# Mutating a minibinder against an Aeromicrobium PKD domain-containing protein

The target was a PKD domain-containing protein from Aeromicrobium, possibly a single domain of it.

Target sequence: MSNPNYRCALPSDFGDDPAQPVADEPEAPRVTPGRVLTAVREIGLPRLRLSVQPGGETLVNLDTILHTQEPDFARSISLLGSSVELEASPTTYTWHHGDGTSQRTTTPGAPYPRKDVVHRYERPSSRVTLRVDATYQVRFRVDGGPWQTLADTITATGPGTTIAVREARPVLTAP

Starting binder: RKIEFRLSKEDIEKKPEEVKAEFYFENDGFSRQYLSGFRDEIIELLEEEEKKNPKEYYPVTLEIF

Predicted structure:
């Protein structure tokens, strides 16, 4: 029951007796994916600081190494009277090199001597501004219920890091 | 400005992170990274110099401009 009607404006209880016109309506979920998305945007997902090697300057045609820290975001919040657990996982790192090019990876790079993420500049410049943007998949659960994944990913733009690009050549020096 | 290295013939054949070369300024990874970026050019210089003046090690300068 299977009871006769669940009446639209009235909560209902289970039973044959129409003397119970006030039935408990199923509560509509107050926490929706859209409200979670808004809350996550207000909190702000981690903005990743780019590490560049060499630091301060690099050289034309040198493998300039890029890396960042893998973000860690898990948070419990209160939203509309419910406890909401949030977890964000990076799906993509977008590396902006400051020369009009970019690249995407699924890893956060690694410091020298690894070359997981590198870029070679083809022209000298007194200033290029680099950044790494993280794109996150977010999942949440309400009051210990099943995990749900937001349909939209969220991109957090990283702060810029400025370096110079110089030219170089090797020469032998006399003793 | 300049970055100076001292390289042996043996150093030319190693991976940059395995090189025991002396650096005129203290390295924290930058000097080895620069060496790796110019390895082929440095090899050419050292092979030509070895033909003329064989040495135990060669002073190489990376001129930055």
């Amino acid at each position: 029951m299977s009871n006769p009607n669940y009446r639209c404006a009235l909560p209902s209880d289970f039973g044959d007796d129409p003397a119970q016109p006030v039935a408990d309506e199923p509560e509509a979920p107050r926490v929706t994916p859209g409200r979670v998305l808004t809350a996550v945007r207000e909190i702000g997902l981690p903005r990743l600081r780019l590490s560049v090697q060499p630091g301060g300057e690099t050289l034309v045609n040198l493998d300039t190494i890029l890396h960042t820290q893998e973000p860690d975001f898990a948070r419990s919040i209160s939203l509309l009277g419910s406890s909401v657990e949030l977890e964000a996982s990076p799906t993509t790192y977008t590396w902006h090199h400051g020369d009009g090019t970019s690249q995407r990876t699924t890893t956060p790079g690694a410091p020298y001597p690894r070359k997981d993420v590198v870029h070679r500049y083809e022209r000298p410049s007194s200033r290029v501004t680099l950044r790494v943007d993280a794109t996150y998949q977010v999942r949440f659960r309400v009051d210990g219920g099943p995990w749900q994944t937001l349909a939209d990913t969220i991109t957090a733009t990283g702060p810029g890091t400025t370096i110079a690009v110089r030219e170089a050549r090797p020469v032998l020096t006399a003793p | 400005r300049k970055i100076e290295f001292r390289l042996s013939k043996e150093d030319i054949e190693k991976k940059p992170e395995e090189v025991k070369a002396e650096f005129y300024f203290e390295n924290d990874g930058f000097s080895r990274q620069y060496l790796s970026g110019f390895r082929d050019e440095i090899i050419e210089l050292l092979e030509e110099e070895e033909k003329k003046n064989p040495k135990e090690y060669y002073p190489v300068t990376l001129e930055i401009f």

Every structure here was computed, and every effect came from comparing predicted interfaces rather than from measurement.

## 1. R1->G and Y34->F

Under R1->G and Y34->F, the predicted interaction with the target was disfavoured. Glycine gave up the salt bridge from the binder's first strand to target E57. On the binder's second helix, F34 kept tyrosine's contacts with target P54, L59 and L62, so the missing charge was the likelier cost.

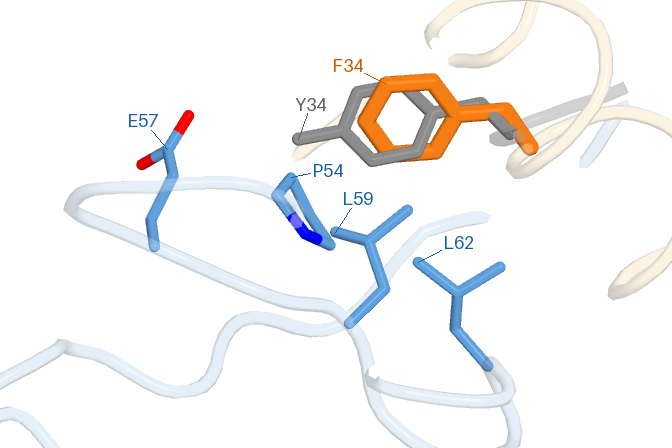
Y34->F near target P54, E57, L59 and L62, with the old side chain gray, the new one orange and target residues blue. Here and below, any dashes link polar atoms that lie close in one sampled model; the discussion ignores those that don't recur across predictions.

## 2. E49->K and L62->Q

The E49->K, L62->Q form performed far worse in the prediction than the running best, still the starting design. No reliable pose emerged. Binder E49 had touched target L172, while binder L62, on the second strand, had rested against target A168, R169 and P170. Polar glutamine may have suited that patch poorly.

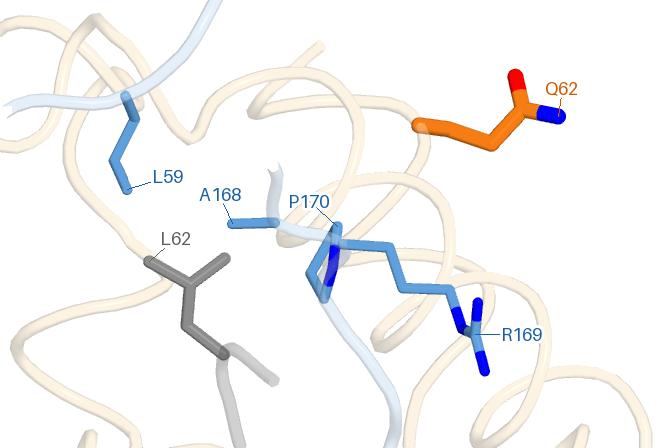
L62->Q, overlaid on the earlier pose, with target L59, A168, R169 and P170.

## 3. G29->Q and P59->N

For G29->Q with P59->N, predicted affinity rose, making this variant the running best. Helix residue Q29 made no lasting contact, and strand residue N59 kept the backbone hydrogen bond to target T173. Removing glycine from a helix and proline from a strand may have steadied both, but the contacts did not explain the gain.

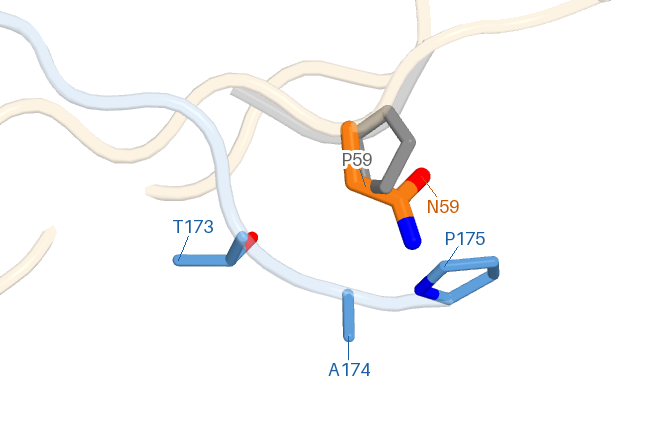
P59->N beside target T173, A174 and P175.

## 4. G37->Y and N59->Y

With G37->Y and N59->Y, modelled binding came out weaker than for the running best. Binder Y37 hydrogen-bonded to target N61, and Y59 reached target P175. However, binder Q33 lost its hold on target Q53, and R32 left target Y112. The added bulk perhaps nudged the helix aside.

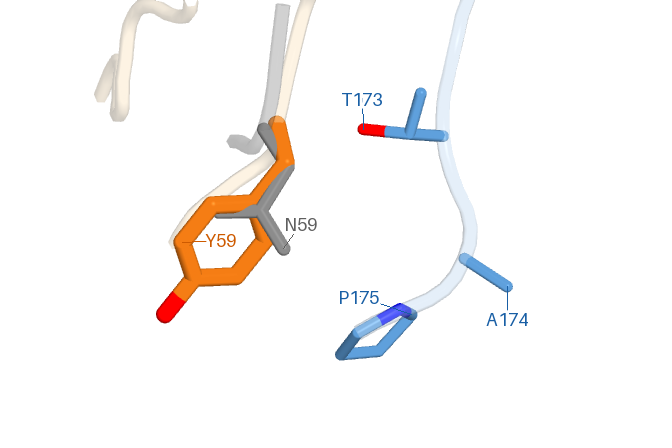
N59->Y beside target T173, A174 and P175.

## 5. E41->F and E63->S

With E41->F and E63->S, the predicted association seemed to deteriorate. Helix residue F41 touched target P170, as glutamate had. Strand residue S63 kept the backbone bond to target R169 but lost the salt bridge to it and the contact with V171, probably the costlier change.

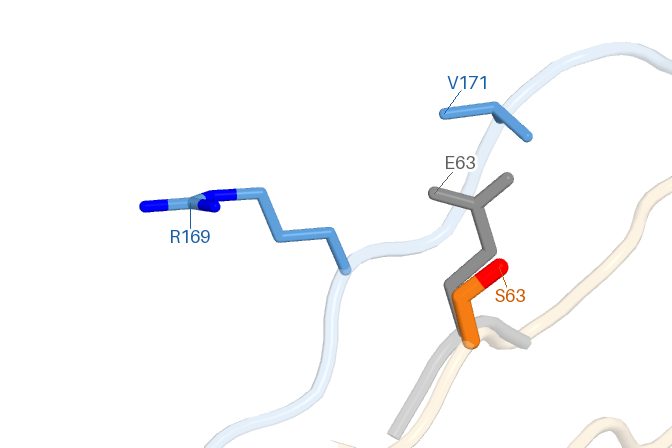
E63->S with target R169 and V171.

## 6. P16->V and R32->F

Under P16->V and R32->F, the predicted interaction was essentially unaffected, and the running best stayed. The binder's loop lost a faint touch on target Y112, and F32 only grazed the ring that arginine had leaned against. Both contacts appeared dispensable.

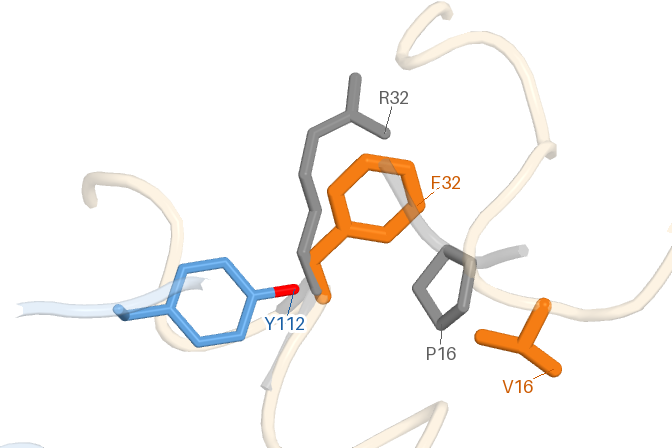
R32->F and P16->V near target Y112.

## 7. E17->K and F30->I

The E17->K, F30->I form was predicted to perform on a par with the running best and was not kept. Binder K17 lost marginal contacts with target Y112 and P113. I30 merely brushed target P54, where phenylalanine had covered P54 and G55, suggesting that the ring was unnecessary.

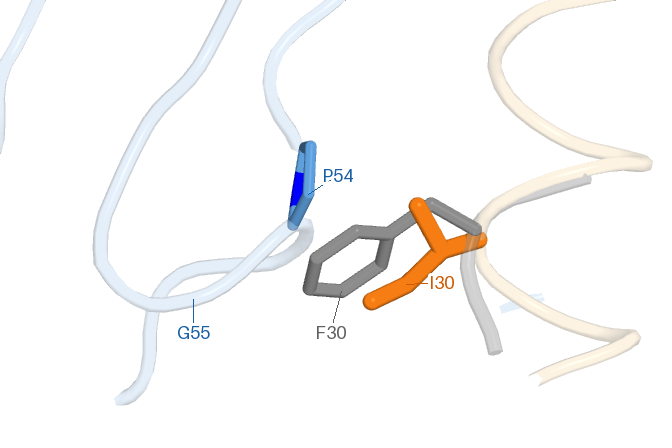
F30->I by target P54 and G55.

## 8. F38->N and L45->H

For F38->N with L45->H, predicted affinity fell sharply, leaving no trustworthy pose. From the binder's helix, F38 had covered target L59, A168 and P170, and L45 had covered P170, V171 and L172. Polar replacements probably matched this greasy surface badly, though their effects could not be separated.

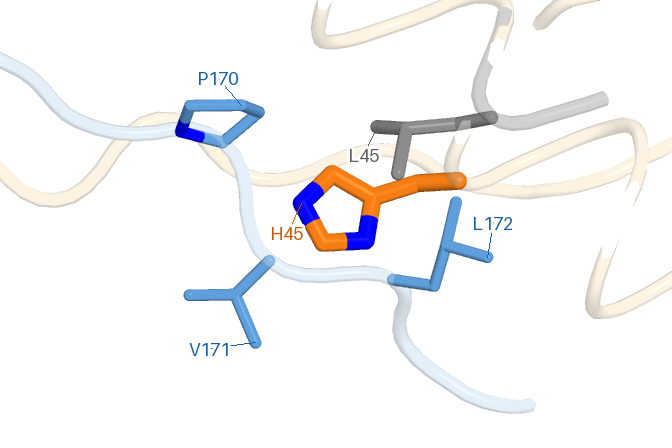
L45->H with target P170, V171 and L172.

## 9. P16->L and I42->L

With P16->L and I42->L, modelled binding came out much weaker than for the running best. Binder L16 lost a faint contact with target Y112, as valine had done harmlessly. Suspicion therefore fell on helix residue L42, which only skimmed target P170 where isoleucine had sat snugly. Binder F30 also left target P54.

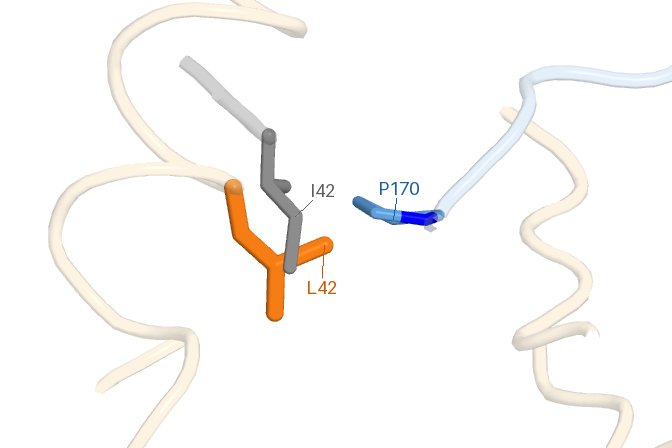
I42->L beside target P170.

## 10. R1->V and E17->P

With R1->V and E17->P, the computed association seemed to weaken. Binder P17 shed only slight contacts with target Y112 and P113, while V1 could not form the salt bridge to target E57. As in variant 1, that charge pair looked valuable.

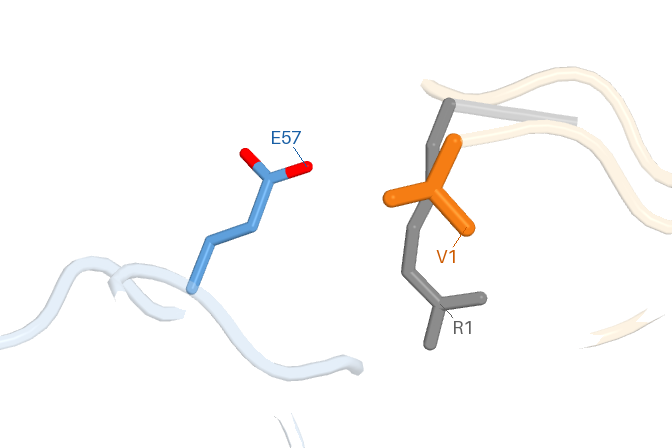
R1->V near target E57, with the old binder overlaid on the new pose.

## 11. R1->T and E49->L

Under R1->T and E49->L, the predicted interaction was strongly disfavoured. The bridge to target E57 vanished again, while binder L49 maintained contact with target L172. Binder K55 gained contacts with target A174 and P175, but T61 lost its hydrogen bond to target T173. This rearrangement may have deepened the loss.

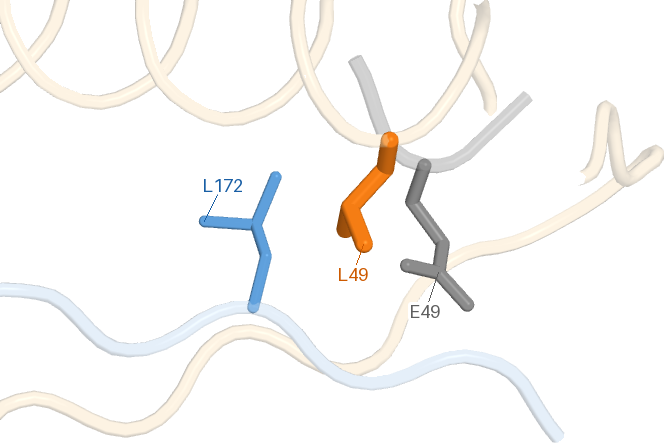
E49->L beside target L172.

## 12. I42->A and E63->W

The I42->A, E63->W form performed worse in the model than the running best. Binder A42 was too short to reach target P170. W63 preserved the backbone bond to target R169 but lost the salt bridge and the V171 contact. Either mutation could have been responsible.

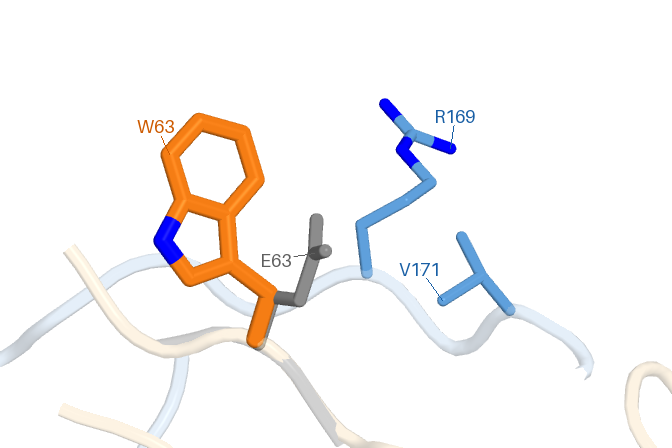
E63->W with target R169 and V171.

## 13. F30->N and F38->M

For F30->N with F38->M, predicted affinity rose, and both mutations joined the running best. Binder N30 stayed against target P54 and hydrogen-bonded to the backbone of G55. M38 released target L59 but retained A168 and P170, while binder Y34 gained a hydrogen bond to target E57. Smaller side chains may have let the helix settle into these polar contacts.

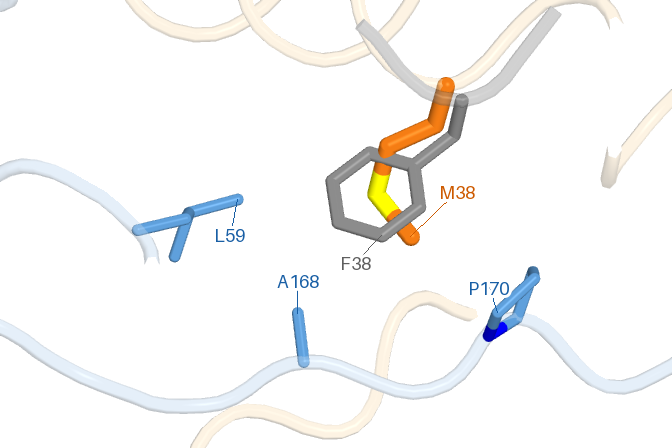
F38->M with target L59, A168 and P170.

## 14. T61->P and E63->A

With T61->P and E63->A, predicted binding came out far weaker than for the running best, with no dependable pose. Binder T61 had paired with the backbone of target V171 and hydrogen-bonded to T173. Proline lacks a backbone NH and probably disrupted the strand pairing, while alanine could not bridge to target R169.

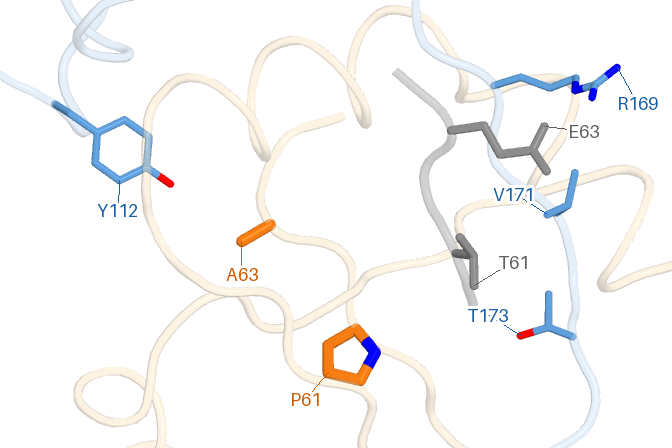
E63->A and T61->P, overlaid on the earlier pose, with target Y112, R169, V171 and T173.

## 15. Q33->M and L46->I

With Q33->M and L46->I, the predicted association seemed to improve, and this became the running best. Binder M33 gave up hydrogen bonds to the backbone of target Q53 and D63, but kept touching Q53, P54 and Y112 and reached I65. Binder Q29 gained a hydrogen bond to target Q53. Since I46, like leucine, only grazed target L172, methionine's nonpolar reach was the likelier cause.

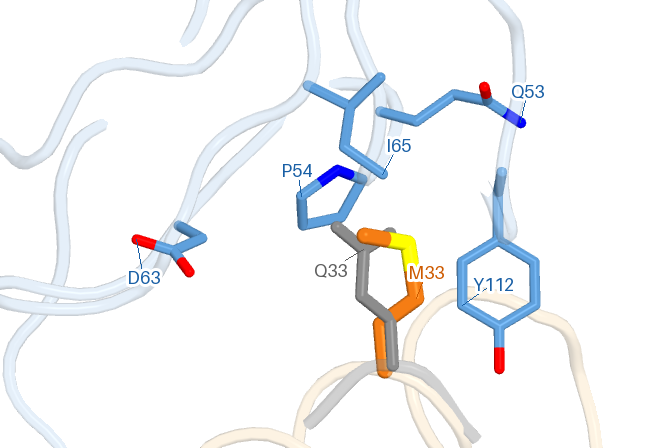
Q33->M among target Q53, P54, D63, I65 and Y112.

## 16. E4->F and T61->V

Under E4->F and T61->V, the modelled interaction was about unchanged, so neither was kept. Binder position 4 stayed clear of the target. V61 preserved the backbone bond to target V171 and swapped a hydrogen bond to T173 for simple contact, suggesting that the backbone mattered more than the hydroxyl.

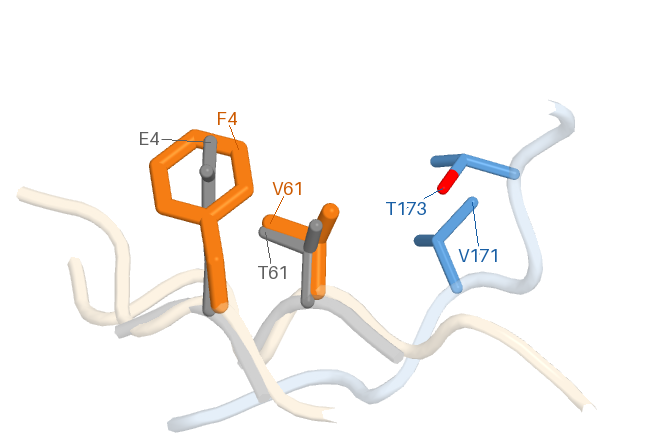
T61->V and E4->F, with target V171 and T173.

## 17. L62->E and I64->K

The L62->E, I64->K form performed far worse in the prediction than the running best and adopted a different pose. The binder's L62 had touched target P170, and its I64 target R166. Both contacts disappeared. Charges probably suited this strand face poorly, and lysine may have been repelled by R166.

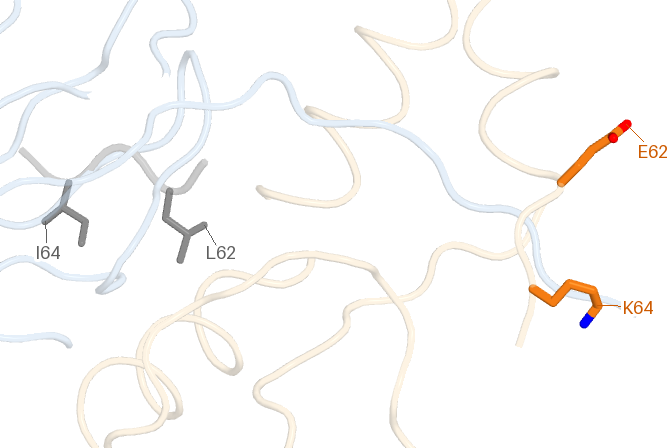
I64->K and L62->E, with the old binder overlaid on the new pose and no target residue close enough to draw.

## 18. M33->V and E63->S

For M33->V with E63->S, predicted affinity fell. The shorter binder V33 missed target I65, and Q29 lost its hydrogen bond to target Q53. Binder S63 again forfeited the salt bridge to target R169, so both mutations plausibly contributed.

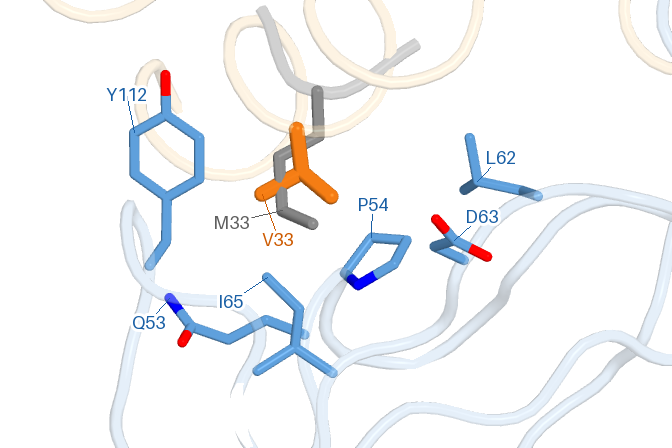
M33->V among target Q53, P54, L62, D63, I65 and Y112.

## 19. Y34->R and L62->D

With Y34->R and L62->D, modelled binding came out much weaker than for the running best, and the pose was unresolved. Binder Y34 had nestled among target P54, E57, L59 and L62, and the binder's own L62 had met target P170. Charges likely fitted these largely nonpolar sites badly.

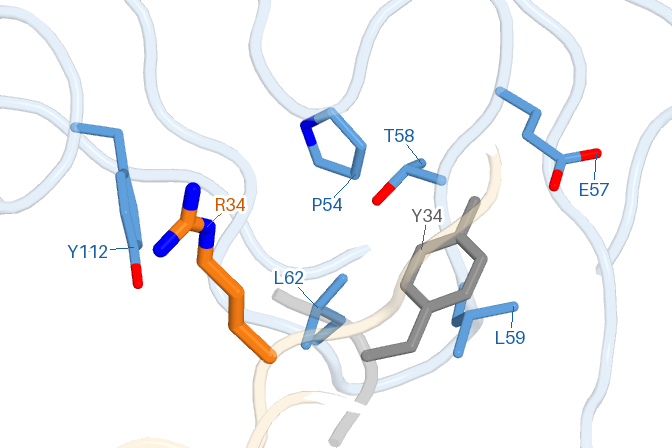
Y34->R, overlaid on the earlier pose, with target P54, E57, T58, L59, L62 and Y112.

## The final design

Variant 15 was the overall best, carrying G29->Q, F30->N, Q33->M, F38->M, L46->I and P59->N. Its interface was confidently modelled, and its predicted binding was far better than the starting design's.

Final binder: RKIEFRLSKEDIEKKPEEVKAEFYFENDQNSRMYLSGMRDEIIELIEEEEKKNPKEYYNVTLEIF

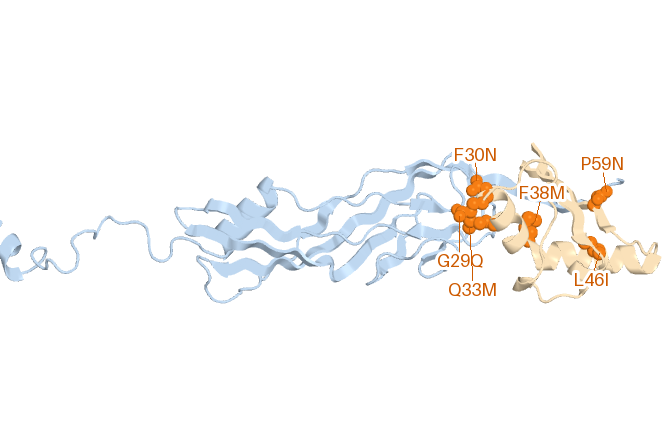
The final complex, with the target pale blue, the binder pale orange and the mutated side chains as orange spheres.

## What this target wants

The predictions favoured a binder strand whose positions 59, 61, 63 and 65 paired with the backbone of target T173, V171, R169 and E167. They also favoured salt bridges from binder R1 to target E57 and from binder E63 to target R169. Every variant that removed either fared worse, although each carried a second mutation.

Around target P170, the models preferred nonpolar binder side chains: M38, I42, L45 and L62. Earlier in the helix, they favoured a long, nonpolar M33 reaching target I65 and an aromatic Y34 against target P54, L59 and L62. Polar Q29 and N30 supplied hydrogen bonds to target Q53 and G55.

Binder positions 4, 16, 17 and 32 looked more forgiving. The predictions argued against proline at 61, polar or charged residues on the nonpolar face (especially at 62), and replacing I42, even with leucine.